Mutating a nanobody against a plasmid stabilization protein

The target was a plasmid stabilization protein, with this sequence: MNVHWTHNAIEHLANIYEYITLNSPTYARQMVDRLTRRSAQIADQPLSGRRVPEYPAEDVRELIENPYRIIYRIKKDRIDVLAVIHGARLMPDAFEKNGG

The starting nanobody, numbered sequentially along its chain, was: QVQLVESGGGSVQAGGSLRLSCAASGSIRFFLYIGWFRQAPGKEREGVAALHRFTLDGYYADSVKGRFTVSLDNAKNTVYLQMNSLKPEDTALYYCAASSAFSINLFSFGNYAYWGQGTQVTVSA

This is the structural model for those sequences.
Amino acid sequence: MNVHWTHNAIEHLANIYEYITLNSPTYARQMVDRLTRRSAQIADQPLSGRRVPEYPAEDVRELIENPYRIIYRIKKDRIDVLAVIHGARLMPDAFEKNGG
Amino acid sequence: QVQLVESGGGSVQAGGSLRLSCAASGSIRFFLYIGWFRQAPGKEREGVAALHRFTLDGYYADSVKGRFTVSLDNAKNTVYLQMNSLKPEDTALYYCAASSAFSINLFSFGNYAYWGQGTQVTVSA
């Protein structure tokens, strides 16, 4: 099954690459490579990803490539990677709401 | 809204070399792969070479491996195909293409959403 990266998801990859490359261009390349290659696992075993609490639809799943979450949607004839987000970013928003 | 424009095609005798260019008018940063494809008259379009946008790794069809080299000049937003030891069977219309899709087969032309208009390469015996 084909895995398509949405414009949004590729924007996330570009931002991740630019962020990491400030300190380590080598690690930036390695991380982006690992994230994109995770697509092979998504293509082979689309249902192996976990359901995403923020998006309770059955067709939306996630894989973890620490420290990132790869969010994808399973369609009839392809899979769309919707986003690549840093896991810690969700936690700071929760802290601000709970503790100010 | 990326436009791809190929150049560098032409006629050459067998054994010669050509360098094709693919200039992007928009930001190439939004693609995973840049690929080169070719189509000879009466034949199906086939993949020739592909480049991973971030790692810069090159991938080649068996028929061109060792003779063709793909590369990227980030400053010029341009991908190149260096073609050496050309054969008459390399005669074709050559296309540059861009993809945001991951594929195990990088030469599946159906996974490429953006295409140039092509540049003709003719190799005479």

All structures and binding outcomes here were computed rather than measured.

The first trial was Phe54His/Leu56Asp in CDR2, where Phe54 rested on target Val32 and Leu56 grazed target Arg29. Predicted binding held about level, and the starting design was kept. His54 touched target Ala14 and Val32, while Asp56 found no lasting partner. The site seemed to tolerate a more polar ring at 54.

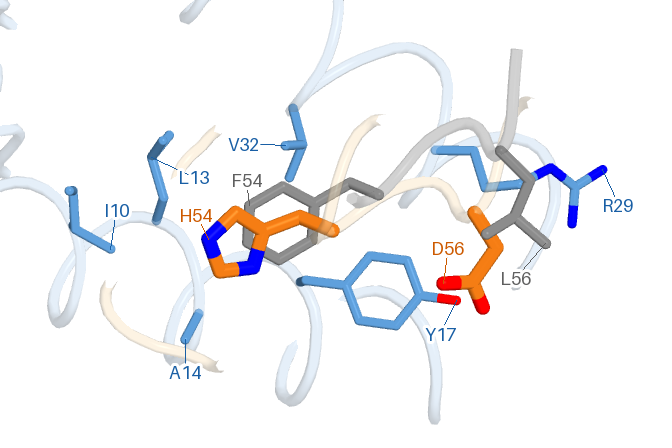
Phe54His/Leu56Asp near target Ala14, Arg29 and Val32, with old side chains gray, new ones orange and target residues blue. Dashes in these pictures mark polar contacts in a single prediction; the description keeps to bonds found in a majority of the models.

Phe31Ile changed a CDR1 residue that only brushed target Ile10. Predicted affinity worsened, and the variant could not be placed reliably on the target. So faint a contact does not explain the loss.

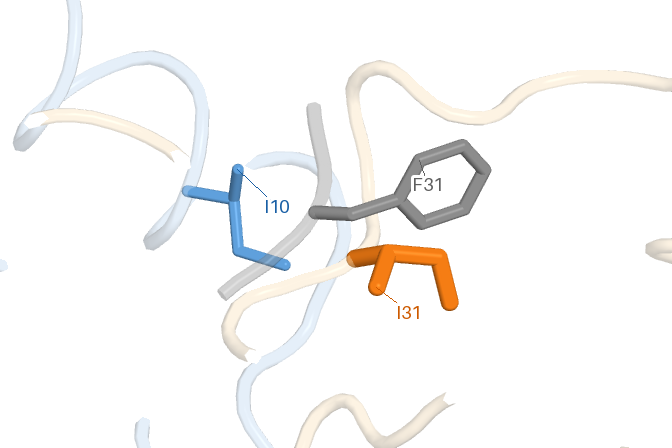
Phe31Ile beside target Ile10.

Phe31Ser/Ser100Arg changed that residue along with Ser100 in CDR3, which hydrogen-bonded to target His4 and paired backbones with target Trp5. In the model, the binder appeared worse at binding, with no dependable pose. Arginine may be too long to sit so close to the target's strand, though the pair could not be separated.

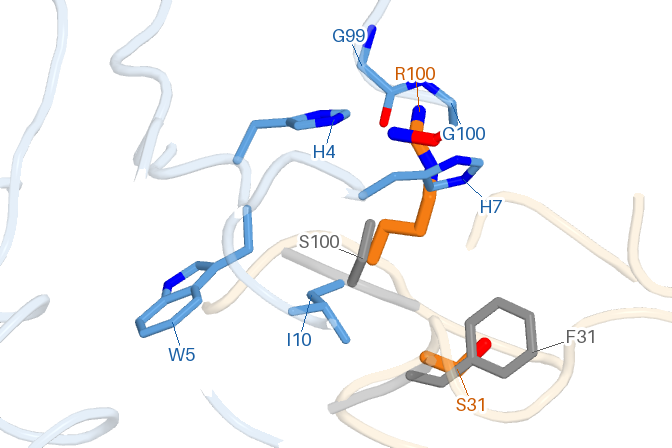
Phe31Ser/Ser100Arg with target His4, Trp5, His7 and Ile10.

Ser100Trp/Phe102Val altered both residues that paired with that strand. Phe102 bonded to the backbone of target Val3 and lay against target Thr36, Ser39 and Ala40. Predicted association was less favorable than for the starting design, and the pose was uncertain. Bulk at 100 was again a plausible cause.

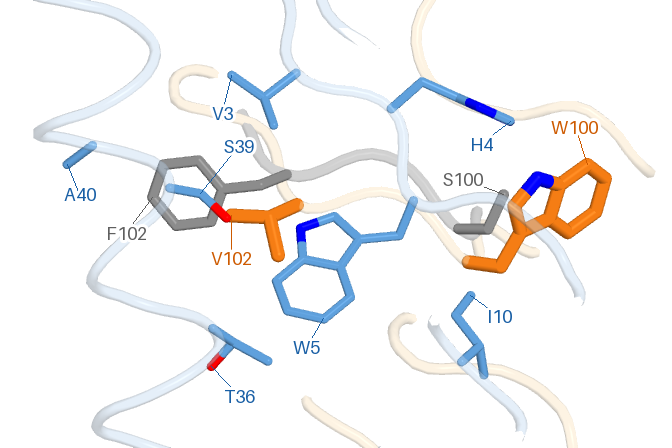
Ser100Trp/Phe102Val laid onto the earlier design's pose, with target Val3, His4, Trp5, Thr36 and Ala40.

In Phe30Leu/Ala101Lys, the original Phe30 lay on target Ile10 and Glu11, and Ala101 skimmed target Val3 and His4. Predicted binding worsened, and no convincing complex emerged. A long, charged residue might disturb the backbone pairing on either side of 101, but neither mutation was tested alone.

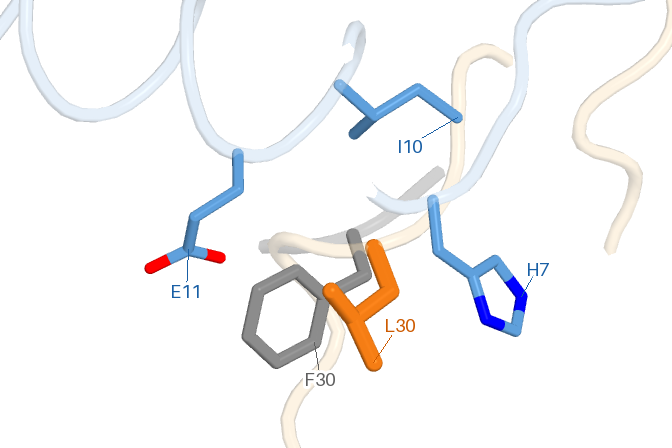
Phe30Leu with target His7, Ile10 and Glu11.

Next came Thr55Arg/Asn111Ser. Thr55 contacted target Arg29 and Asp33, with a backbone hydrogen bond to the former, while Asn111 in CDR3 grazed target Asn2. Computed affinity fell, again without a trustworthy pose. The new arginine may have been crowded or repelled by target Arg29.

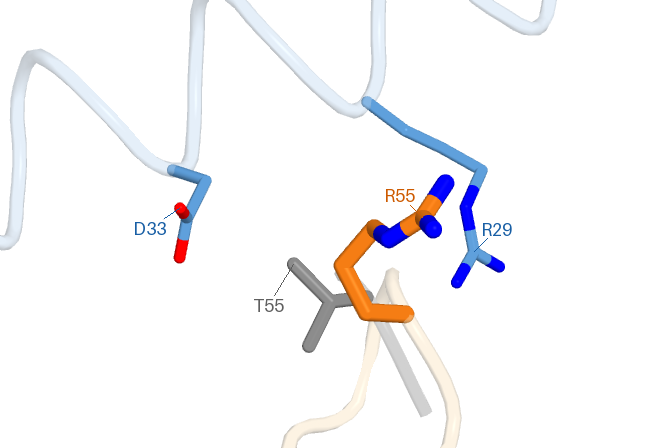
Thr55Arg laid onto the earlier design's pose, with target Arg29 and Asp33.

Ser100Thr/Phe102Ala returned to the residues paired with target Trp5 and Val3. The model indicated better binding, and this became the best design so far. Thr100 kept serine's hydrogen bonds and also reached target Ile10. Ala102 kept its backbone bond and nestled against target Val3 and Ala40. Binder Tyr33 now met target Thr36, and binder Arg29 formed a salt bridge with target Glu11, although binder Phe30 left target Ile10. Small side chains probably let the loop settle along the strand.

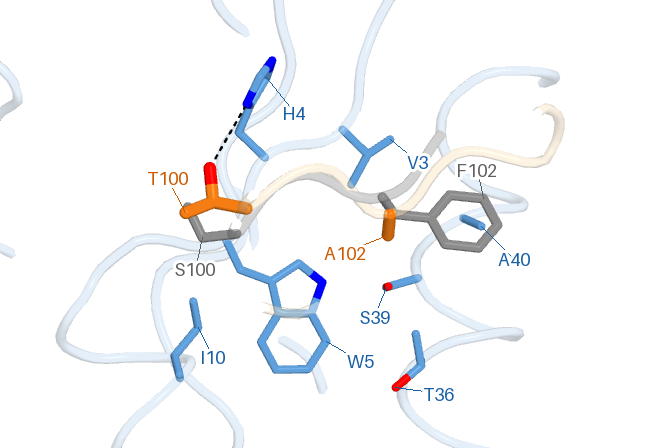
Ser100Thr/Phe102Ala with target Val3, His4, Trp5, Ile10 and Ala40.

Leu32His/Tyr33His replaced two CDR1 residues, the leucine lying on target Trp5 and Ile10 and the tyrosine on target Thr36. Predicted association was far less favorable than for the best design so far, and the binder could not be confidently positioned. Polar histidines would likely cover this largely hydrophobic patch poorly.

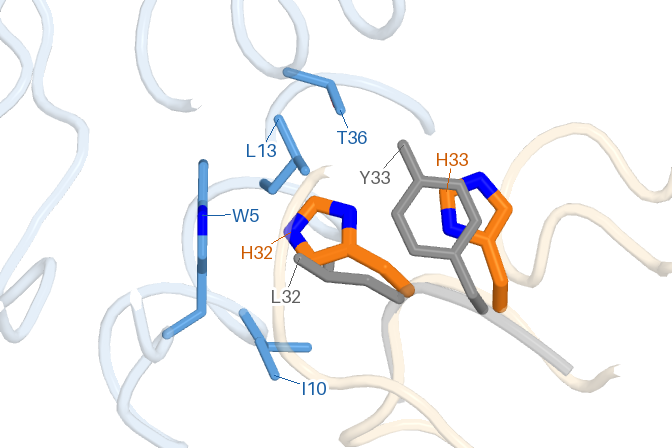
Leu32His/Tyr33His with target Trp5, Ile10, Leu13 and Thr36.

Ala101Ser/Ile104Leu changed CDR3, where Ala101 lightly touched target Val3 and His4 and Ile104 had no consistent contact. Predicted binding improved, and both mutations were carried forward. Ser101 brushed target Asn2 as well, and Leu104 reached target Ala40, while binder Asn111 lost a hydrogen bond to target Asn2. The added nonpolar contact may have helped, though the credit could not be divided.

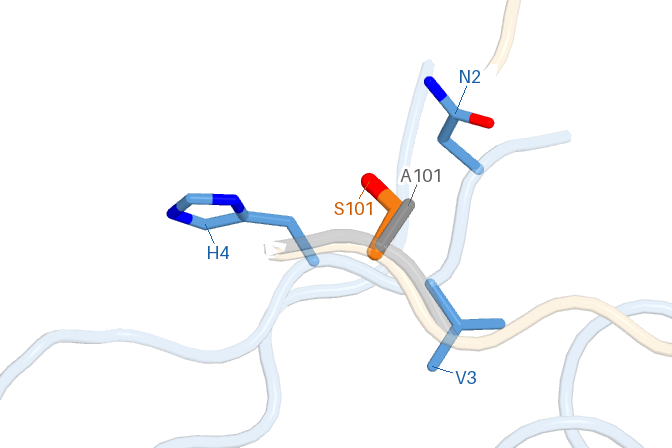
Ala101Ser with target Asn2, Val3 and His4.

Thr55Ser removed one methyl group from a residue then lying against target Arg29, Val32 and Asp33. Predicted affinity rose sharply, making this the best design so far. Ser55 retained only the contact with target Arg29, but binder His52 gained one with target Val32, and binder Tyr59 hydrogen-bonded to target Asp33. Losing the branch apparently let neighboring residues fit the helix better.

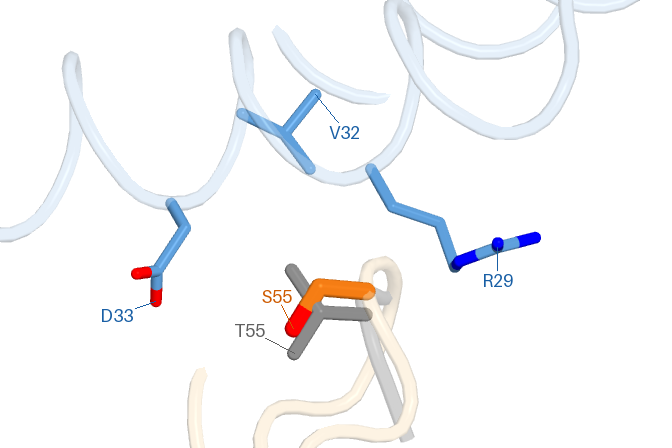
Thr55Ser with target Arg29, Val32 and Asp33.

Phe30Trp enlarged a ring that now sat on target His7 and Glu11. The modelled binder appeared no better or worse, and the mutation was not kept. Tryptophan touched the same two residues, so its extra surface seemed to add little.

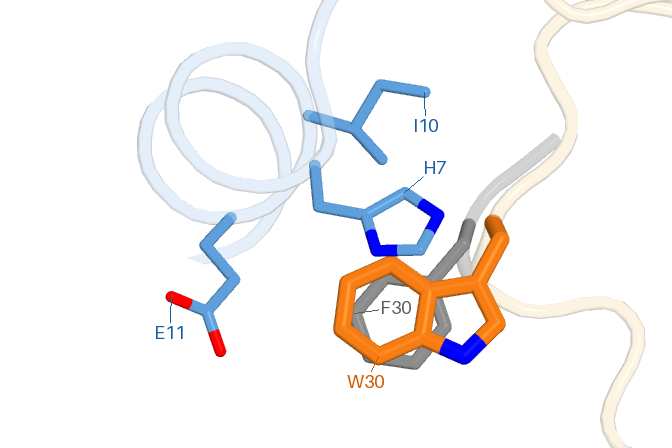
Phe30Trp with target His7, Ile10 and Glu11.

In Leu32Ile/Ser55Gly, binder Leu32 had covered target Trp5 and Ile10, and Ser55 had leaned on target Arg29. Computed association was less favorable than for the best design so far. Ile32 kept both partners, but Gly55 hardly reached the arginine. Binder Phe54 traded target Ile10 for Tyr17, and binder Leu56 moved onto target Arg29. Glycine may have loosened the loop, or isoleucine may have fitted less well.

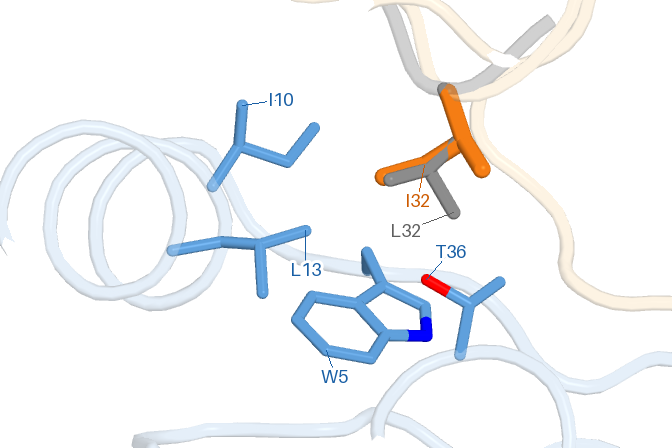
Leu32Ile with target Trp5, Ile10, Leu13 and Thr36.

Phe54Val/Asp57Thr altered CDR2, where Phe54 lay on target Ile10, Leu13 and Ala14, and Asp57 sat close to the like charge of target Asp33. Predicted binding improved, and the pair was carried forward. Val54 fitted among target Leu13, Ala14, Tyr17 and Val32. Thr57 contacted target Arg29 and, along with binder Ser55, hydrogen-bonded to target Asp33, which lost its bond to binder Tyr59. Relief of charge repulsion and a snugger hydrophobic fit could both have contributed.

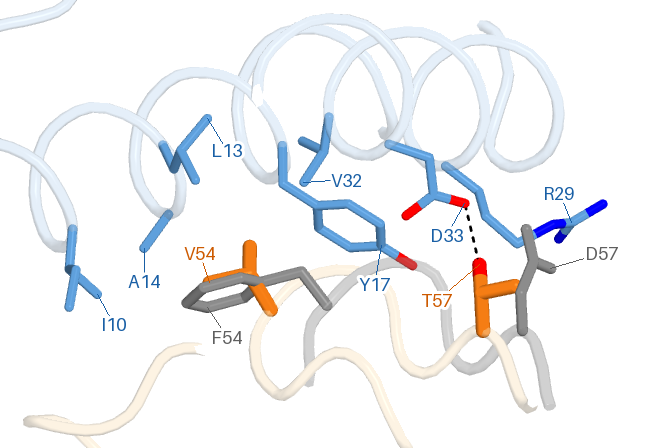
Phe54Val/Asp57Thr with target Leu13, Ala14, Tyr17, Arg29, Val32 and Asp33.

Arg29Lys/Phe30Ser changed binder Arg29, by then only grazing target Ile10 and Glu11, and binder Phe30, which rested on target His7. Predicted affinity was maintained, and the best design so far stood. Both new residues merely brushed target Ile10, suggesting that this part of CDR1 contributed little at that stage.

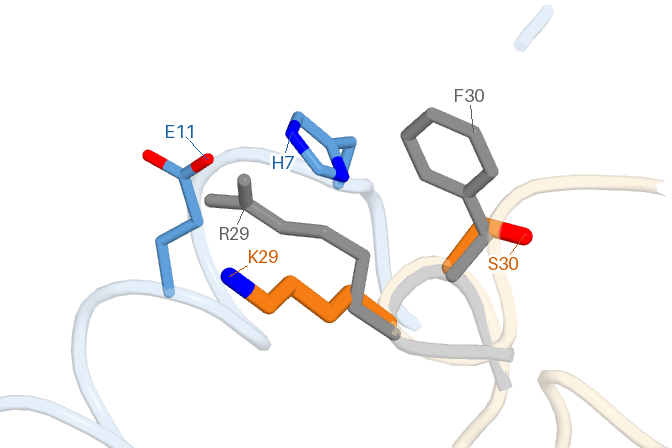
Arg29Lys/Phe30Ser with target His7 and Glu11.

Ser55Lys/Ser103Arg replaced two serines. Ser55 touched target Arg29 and Val32 and bonded to target Asp33, while Ser103 skimmed target Ala40. In the model, binding appeared far worse. Lys55 did form a salt bridge with target Asp33 and reach target Tyr17, while Arg103 made only glancing contacts. However, binder Leu32 lost target Ile10 and Thr36, and binder Tyr33 also lost Thr36. The long side chains may have levered CDR1 away.

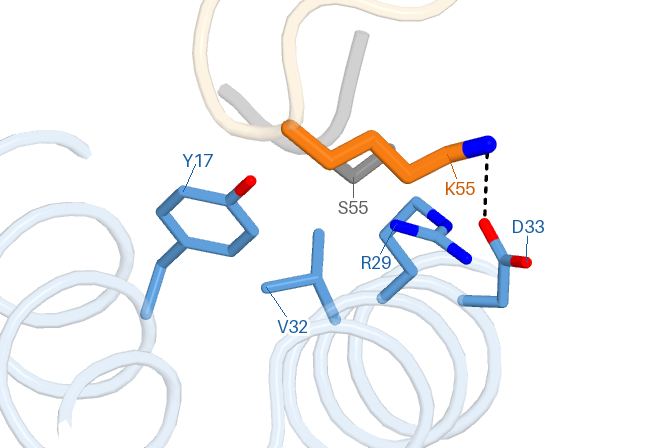
Ser55Lys with target Tyr17, Arg29, Val32 and Asp33.

His52Ile/Thr57Asn changed two CDR2 residues that hydrogen-bonded to the target, His52 to Thr36 and Thr57 to Asp33. Predicted association was on par with the best design so far, which was retained. Ile52 made only faint contacts, but Asn57 bonded to the backbone of target Arg29, and binder Tyr59 regained target Asp33. The new bonds may have offset the lost ones.

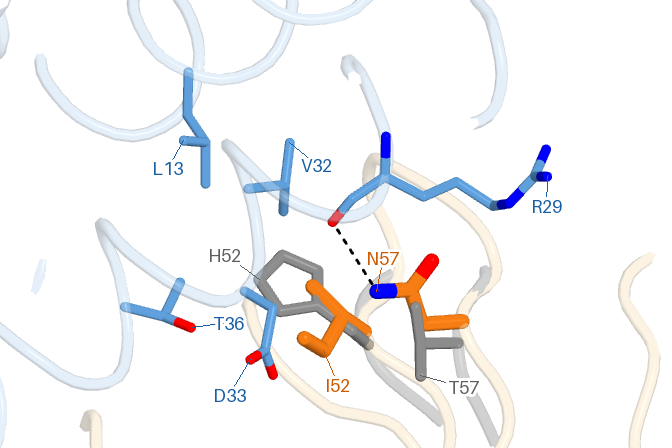
His52Ile/Thr57Asn with target Arg29, Val32, Asp33 and Thr36.

Ser55Leu/Thr57Tyr replaced both small hydroxyl residues bonded to target Asp33. Predicted binding worsened. Leu55 spread over target Tyr17, Arg29, Val32 and Asp33, whereas Tyr57 made no stable contact. The added packing probably could not make up for leaving the carboxylate without those two donors.

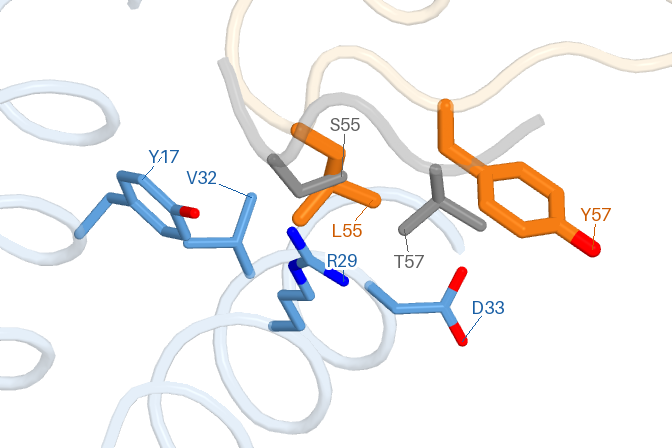
Ser55Leu/Thr57Tyr with target Tyr17, Arg29, Val32 and Asp33.

Phe31Ser was then tried alone, with Phe31 still just brushing target Ile10. Computed affinity was essentially unchanged, and the mutation was not kept. Serine made the same faint contact, so the ring seemed dispensable in this background. That pointed tentatively to Ser100Arg in the earlier pairing, and left the Phe31Ile result unexplained.

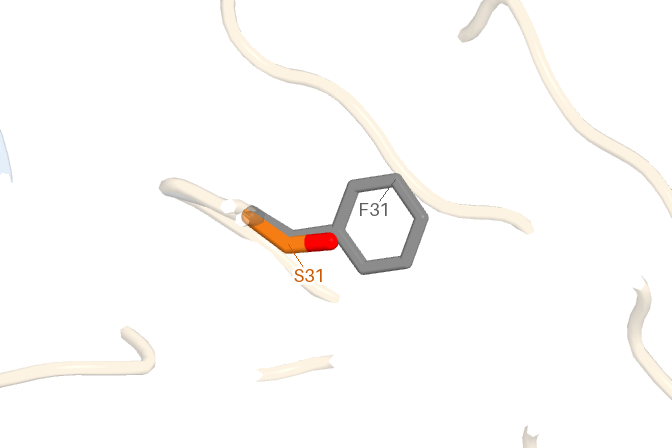
Phe31Ser, with no target residue close enough to be drawn.

The best design overall carried Phe54Val, Thr55Ser, Asp57Thr, Ser100Thr, Ala101Ser, Phe102Ala and Ile104Leu. It was predicted to bind far better than the starting nanobody, with a confidently modelled interface, and its sequence was: QVQLVESGGGSVQAGGSLRLSCAASGSIRFFLYIGWFRQAPGKEREGVAALHRVSLTGYYADSVKGRFTVSLDNAKNTVYLQMNSLKPEDTALYYCAASTSASLNLFSFGNYAYWGQGTQVTVSA

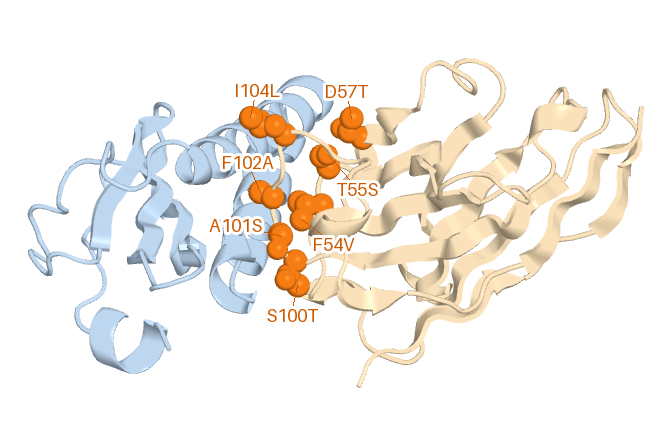
The final complex, with the target pale blue, the binder pale orange and side chains that differ from the start shown as orange spheres.

Taken together, the predictions favored a CDR3 that paired backbones with target Val3 and Trp5 through small residues: threonine at 100 bonding to target His4, serine at 101 bonding to target Asn2, and alanine at 102. Leucine at 104 covered target Ala40. In CDR1 they favored Leu32 and Tyr33 over target Trp5, Ile10 and Thr36. In CDR2 they favored a compact hydrophobe at 54 among target Leu13, Ala14, Tyr17 and Val32, with small, neutral hydrogen-bond donors at 55 and 57 facing target Asp33. Serine at 55 was the best-supported single choice, while binder positions 29 to 31 and 52 tolerated some substitutions late in the run.

The predictions disfavored long or bulky residues at 55 and 100, lysine at 101, arginine at 103, glycine at 55, histidines at 32 and 33, and an acidic residue beside target Asp33. All of these cautions came from paired mutations, so the blame on any one residue remained an inference.